Client: My target is cellular retinol-binding protein type II: MPADFNGTWEMLSNDNFEDVMKALDIDFATRKIAVHLKQTKVIVQNGDKFETKTLSTFRNYEVNFVIGEEFDEQTKGLDNRTVKTLVKWDGDKLVCVQKGEKENRGWKQWIEGDLLHLEIHCQDKVCHQVFKKKN

My starting binder is a nanobody, numbered sequentially along its chain: QVQLQESGGGLVQAGGSLRLSCAASGSIDSLVMIGWYRQAPGKEREQVAGITFGGITAYADSVKGRFTISRDNDTVYLQMNSLKPEDTAVYYCAALRKEDFFKPNGFSYWGQGTQVTVSS

Backbone model:
Amino acid sequence: MPADFNGTWEMLSNDNFEDVMKALDIDFATRKIAVHLKQTKVIVQNGDKFETKTLSTFRNYEVNFVIGEEFDEQTKGLDNRTVKTLVKWDGDKLVCVQKGEKENRGWKQWIEGDLLHLEIHCQDKVCHQVFKKKN
Amino acid sequence: QVQLQESGGGLVQAGGSLRLSCAASGSIDSLVMIGWYRQAPGKEREQVAGITFGGITAYADSVKGRFTISRDNDTVYLQMNSLKPEDTAVYYCAALRKEDFFKPNGFSYWGQGTQVTVSS
Repeated sequence: MPADFNGTWEMLSNDNFEDVMKALDIDFATRKIAVHLKQTKVIVQNGDKFETKTLSTFRNYEVNFVIGEEFDEQTKGLDNRTVKTLVKWDGDKLVCVQKGEKENRGWKQWIEGDLLHLEIHCQDKVCHQVFKKKN
Repeated sequence: QVQLQESGGGLVQAGGSLRLSCAASGSIDSLVMIGWYRQAPGKEREQVAGITFGGITAYADSVKGRFTISRDNDTVYLQMNSLKPEDTAVYYCAALRKEDFFKPNGFSYWGQGTQVTVSS
């Protein structure tokens, strides 16, 4: 049974986000401010089709994907790059590879109870975010 | 459409102080941050300080403790104390739109610059 990511998820923690932003060449003042921003994820999952939104005070980011189908992702509202993105199941976890300028870019996402875990990586840096499902 | 106008540059002796001003006008509600950059002759432009409209500030290590950024309405100030010859540069005010917050080199509105010269 694939994991059920449907819902609205509010950020509880955001470990090591500055290092990943630095690997993505985000300006220092922006990084110092961004580590304090709370984010909300809204996910609509229908089979292998995902519609995702990441919401915050200063920016929103939307990405839609189909498991197993590589696509060109424009990271507008984030680092503003073009990457070739592929999301696959690894057991009950989503694993994403984002091929482009930056080495070892991607993320992994999974559920533990009412917590959504997101690991974001770029180069040798890993950020771990935890979200709680909004009732 | 945002317009930025710097003022307050000039010549000052080492150890002295200057206050730079950046008046912003236009579509201000679209902005999240105003910052100061500087560029010395033959060097890359570098970010000096930034302030959000909510009052959160950030500083480059090279100016921490000597420079203070502040905002009063649509005007952002950079108070520069204990100036050193190494602070000599053209100082630019720049503005970041909310939609560009995470974008590398995302500051898209720039003033014309004001010269600061610190003599030894």

Where do they meet?

Consultant: Mainly along the target's helical stretch from F28 to H36 and its loops around D27, F58 and L78. The structures here are computed rather than measured, so every effect on binding is a prediction too.

Client: Binder K103 contacts target N80 and shares a backbone hydrogen bond with target L78. Does K103→S disrupt association?

Consultant: Yes, predicted association is weaker. No reliable pose emerges, so I can only suggest that serine is too short to reach N80.

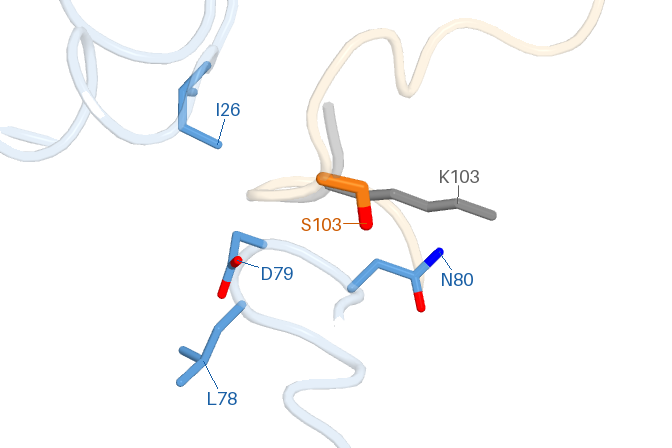
K103→S, with the old side chain gray, the new one orange, and target I26, L78, D79 and N80 blue. Throughout, dashed lines are the polar contacts of just the one model drawn; the text goes by what most predictions agree on, which may be fewer bonds.

Client: Binder F101 nestles among target T30, I33, A34, L37 and F58. Which direction does binding move with F101→S?

Consultant: Downward, in the prediction. The design's placement is uncertain, but a small polar residue probably cannot cover this largely hydrophobic patch.

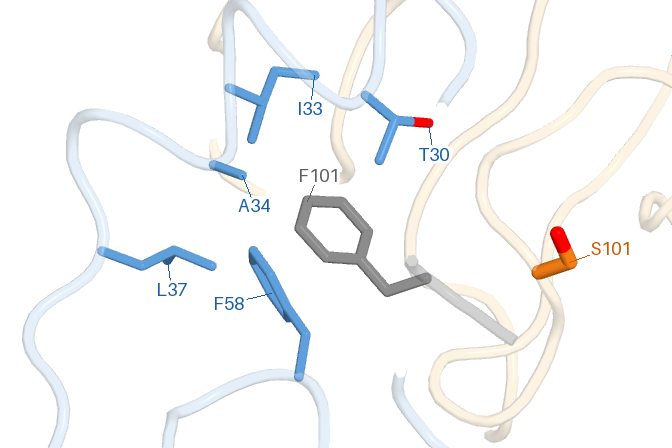
F101→S laid onto the earlier pose, beside target I33, L37 and F58.

Client: So if I put a larger ring against that patch with F101→W, does binding go down?

Consultant: Yes, it is predicted to drop sharply. There is no dependable structure to inspect, though tryptophan may be too bulky.

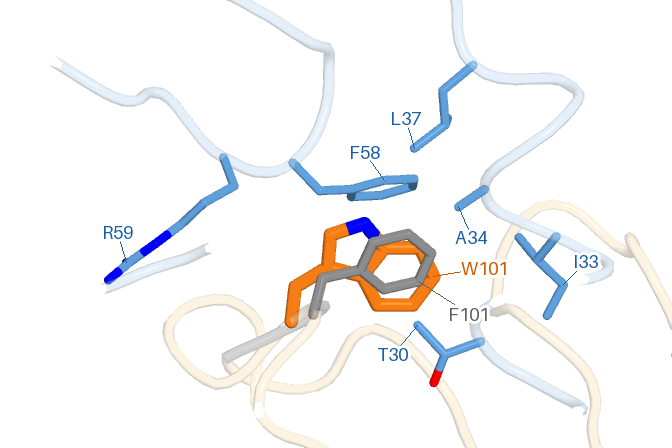
F101→W near target I33, L37, F58 and R59.

Client: Binder Y59, in CDR2, only grazes target F28. Is binding better after Y59→T, or not?

Consultant: Better, yes, as modelled, and this design becomes the running best. T59 still only grazes F28, but binder Q47 gains a hydrogen bond to that residue's backbone, suggesting an indirect benefit.

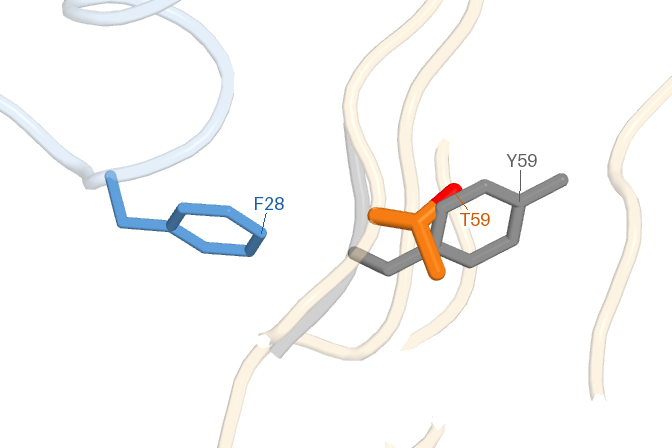
Y59→T beside target F28.

Client: Binder P104 rests against target D25, I26 and D79. With T59 kept, does P104→L disrupt association?

Consultant: Yes, severe disruption is predicted, and the pose is unclear. Proline restricts the backbone, so losing it may loosen CDR3.

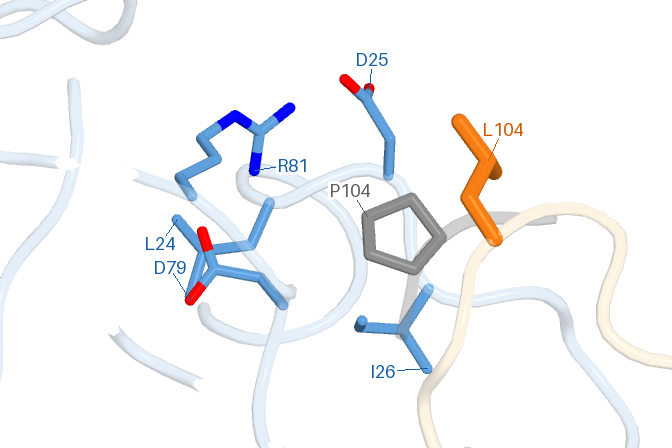
P104→L near target D25, I26 and D79.

Client: Back at binder F101 and its hydrophobic patch, which direction does binding move with F101→L?

Consultant: Steeply downward, by prediction. The geometry is unresolved, but hydrophobicity alone seems insufficient without phenylalanine's flat shape.

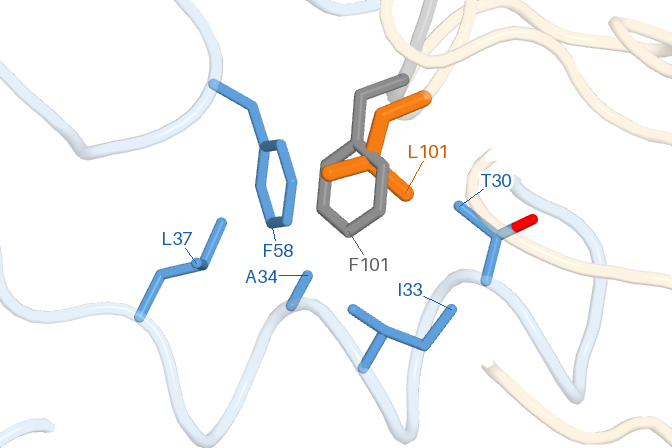
F101→L among target T30, I33, A34, L37 and F58.

Client: If I introduce P104→T, replacing the proline beside target D25, I26 and D79, does binding go down?

Consultant: Yes, computed binding falls a long way. Threonine only skims target L24, D25 and I26. Binder F102 trades target F17 for I26, and binder K103 loses its backbone bond to target L78, which suggests the loop shifts.

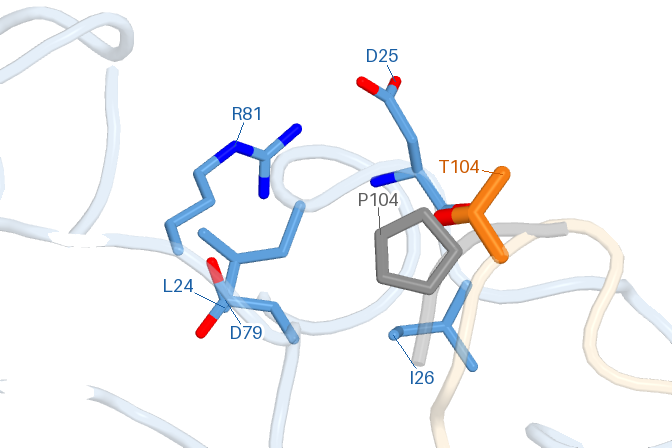
P104→T near target L24, D25, I26 and D79.

Client: Is binding better with a smaller replacement at that same contact, P104→S?

Consultant: No, it is predicted to be much worse. No trustworthy pose shows why, though the result again fits a need for proline's rigidity.

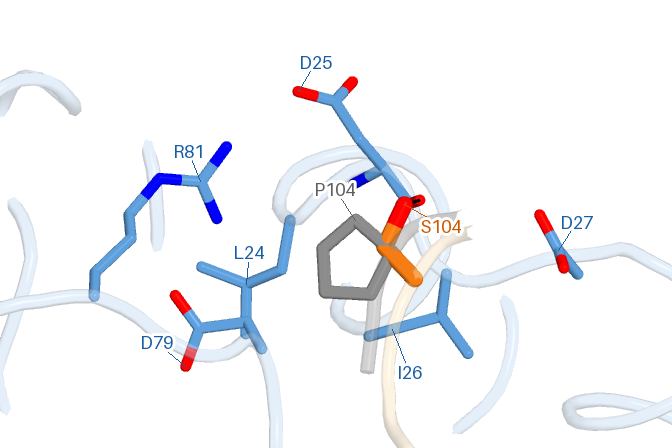
P104→S near target D25, I26, D27 and D79.

Client: Binder T59 lightly brushes target F28. Does T59→V disrupt association?

Consultant: No, predicted association is essentially unaffected, so T59 stays. Valine brushes F28 too. Both residues are small and branched, so shape probably matters more than threonine's hydroxyl.

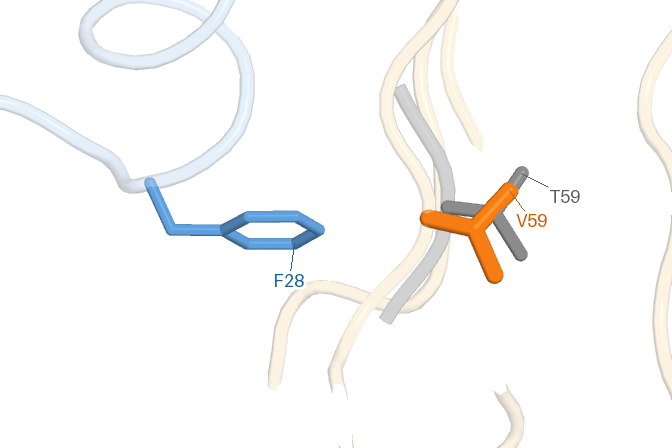
T59→V beside target F28.

Client: Binder E99 lies against target R59 and hydrogen-bonds to it through the backbone, while binder P104 meets target D25, I26 and D79. Which direction does binding move with E99→S plus P104→V?

Consultant: Far downward, as computed. S99 keeps only the hydrogen bond, V104 keeps only target D79, and contacts elsewhere rearrange. Earlier designs make the lost proline a suspect, but these two replacements cannot be separated.

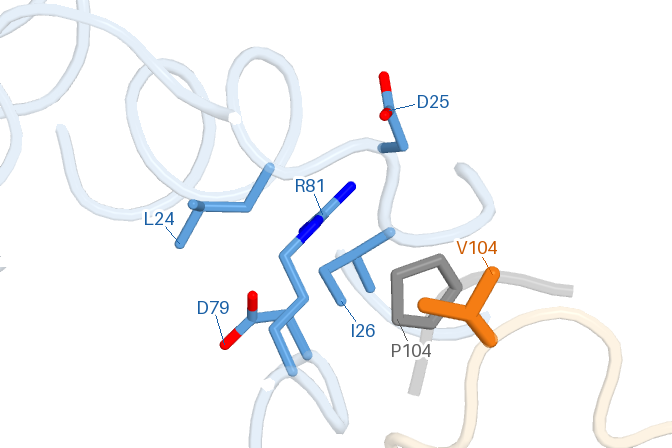
P104→V near target D25, I26 and D79.

Client: Binder V32 touches target F58, and binder F102 touches target F17, M21, A34 and L78. If I introduce V32→A and F102→L, does binding go down?

Consultant: No, predicted binding goes up, and both join the running best. A32 retains target F58, while L102 meets target I26 and L78. These contacts don't explain the gain, and neither replacement can take sole credit.

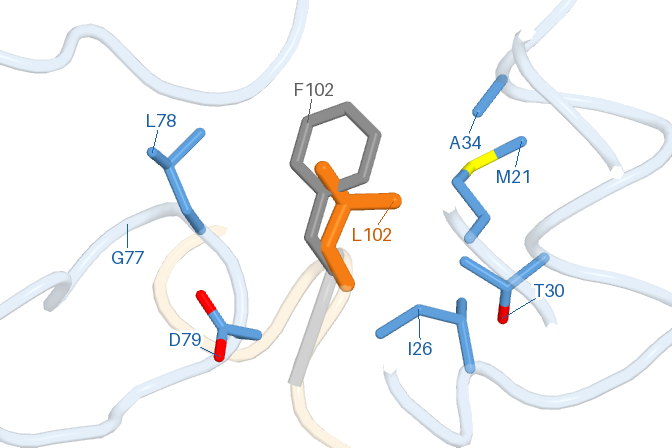
F102→L among target M21, I26, A34 and L78.

Client: With binder L102 now against target I26 and L78, is binding better after L102→Y, or not?

Consultant: Better, yes, in the prediction, so Y102 carries forward. It contacts target M21, A34 and L78, and binder F101 gains a backbone hydrogen bond to target T30. The ring plausibly fills this hydrophobic recess more fully than leucine.

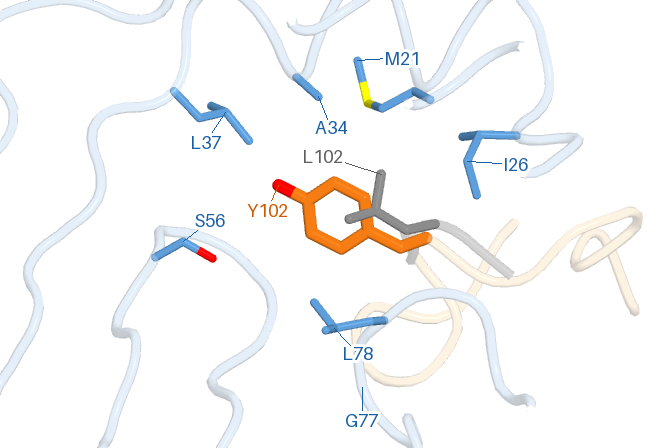
L102→Y among target M21, I26, A34 and L78.

Client: Binder G106 scarcely reaches target D27. Does G106→D disrupt association?

Consultant: Yes, modelled association suffers badly. Contact with D27 stays marginal, and binder M33 loses target T30. The two negative charges may repel, or the loop may need glycine's flexibility.

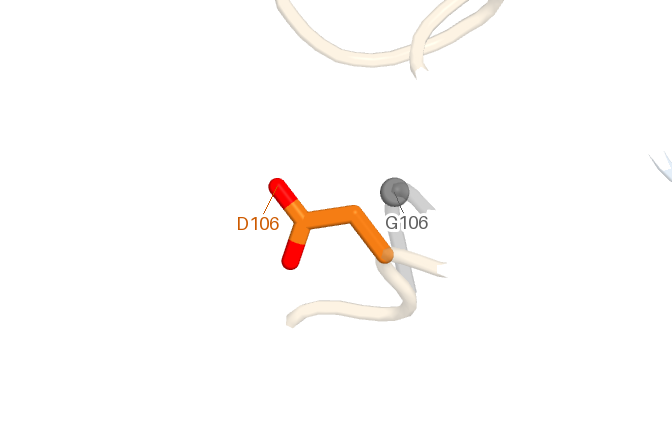
G106→D, with no target residue close enough to be drawn.

Client: Binder L96 makes glancing contact with target T30. Which direction does binding move with L96→K?

Consultant: Upward, by prediction, making this the running best. K96 forms a salt bridge with target D27 and a hydrogen bond to T30. Binder Q47 also bonds to D27, and binder Y102 reaches target F17, although binder F101 loses its bond to T30 and binder P104 leaves target I26. Complementing the target's negative charge probably outweighs those losses.

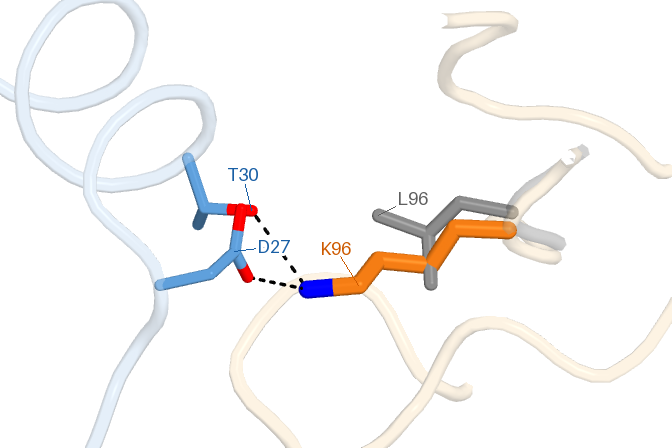
L96→K beside target D27 and T30.

Client: Binder Y102 now contacts target F17, M21, I26, A34 and L78, while binder F107 just brushes target D27. If I introduce Y102→W and F107→Y, does binding go down?

Consultant: Yes, a large drop is predicted. Y107 gains a hydrogen bond to D27, but W102 exchanges target M21 and I26 for R59 and G77. Binder E99 and P104 also lose contact with target R59 and D25, respectively. Tryptophan may crowd the loop, though either replacement could be responsible.

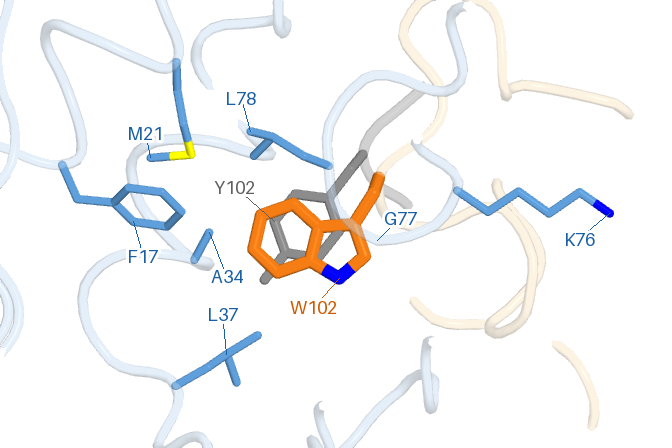
Y102→W among target F17, M21, A34, G77 and L78.

Client: Binder F101 still covers target T30, I33, A34, L37 and F58. Is binding better after F101→K, or not?

Consultant: It's expected to be far worse. Lysine makes a backbone hydrogen bond to T30 but lies only against F58, and binder A32, M33 and I56 lose contacts too. A flexible, charged side chain seems poorly suited to this patch.

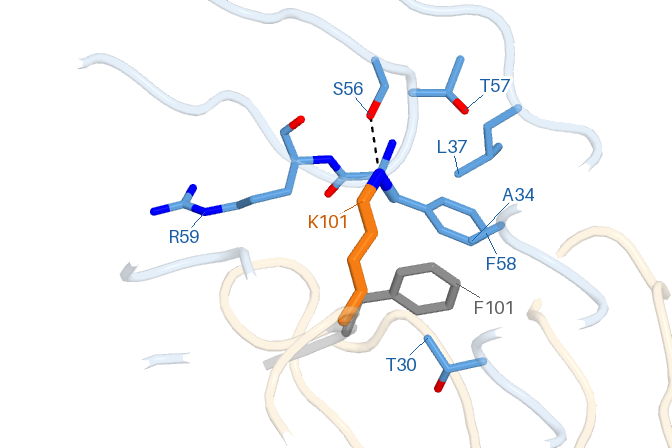
F101→K near target T30, A34, L37 and F58.

Client: Binder Y102 remains among target F17, M21, I26, A34 and L78. Does Y102→V disrupt association?

Consultant: Yes, strongly, according to the prediction. Valine retains only L78, and binder M33 and I56 lose target I33 and H36, respectively. Binder K103 regains its backbone bond to L78 and binder P104 returns to target I26, but valine is probably too short to fill the recess.

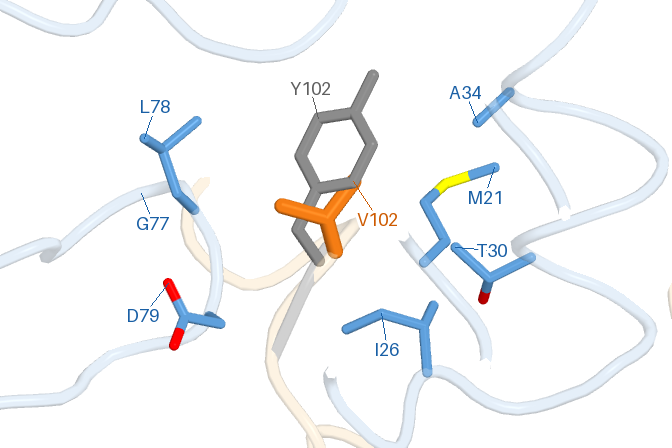
Y102→V near target M21, I26, A34 and L78.

Client: Which design is best overall?

Consultant: The one carrying V32→A, Y59→T, L96→K and F102→Y. It is predicted to bind far better than the start, with a confidently modelled interface. Its sequence is: QVQLQESGGGLVQAGGSLRLSCAASGSIDSLAMIGWYRQAPGKEREQVAGITFGGITATADSVKGRFTISRDNDTVYLQMNSLKPEDTAVYYCAAKRKEDFYKPNGFSYWGQGTQVTVSS

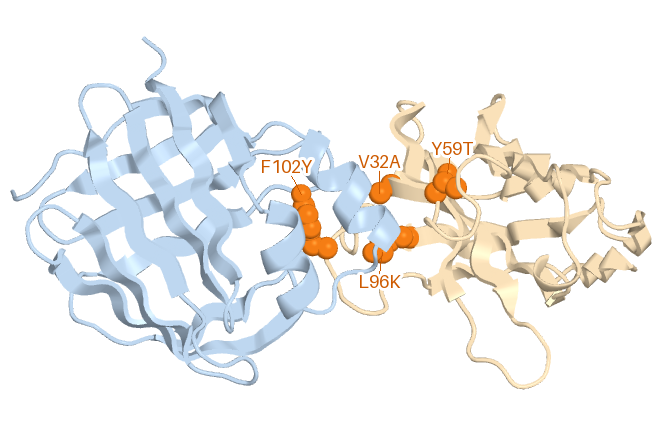
The final complex, with the target pale blue, the binder pale orange, and side chains that differ from the start as orange spheres.

Client: So what does this target want from a binder?

Consultant: The predictions favor a CDR3 with closely fitting aromatic rings: F101 against target I33, L37 and F58, and Y102 among target F17, M21 and L78. They also favor proline at binder position 104, lysine at 96 to pair with target D27, and lysine over serine at 103.

Outside CDR3, a small branched residue suits binder position 59, and alanine is accommodated at 32, though its own effect is unknown. Binder M33, Q47, T52, I56, A58 and A60 line the target's helix, but no design here varies them.

The predictions argue against replacing binder F101 or P104, shrinking position 102 to valine, or putting aspartate at 106. They also disfavor Y102→W with F107→Y, where an added hydrogen bond does not rescue the design.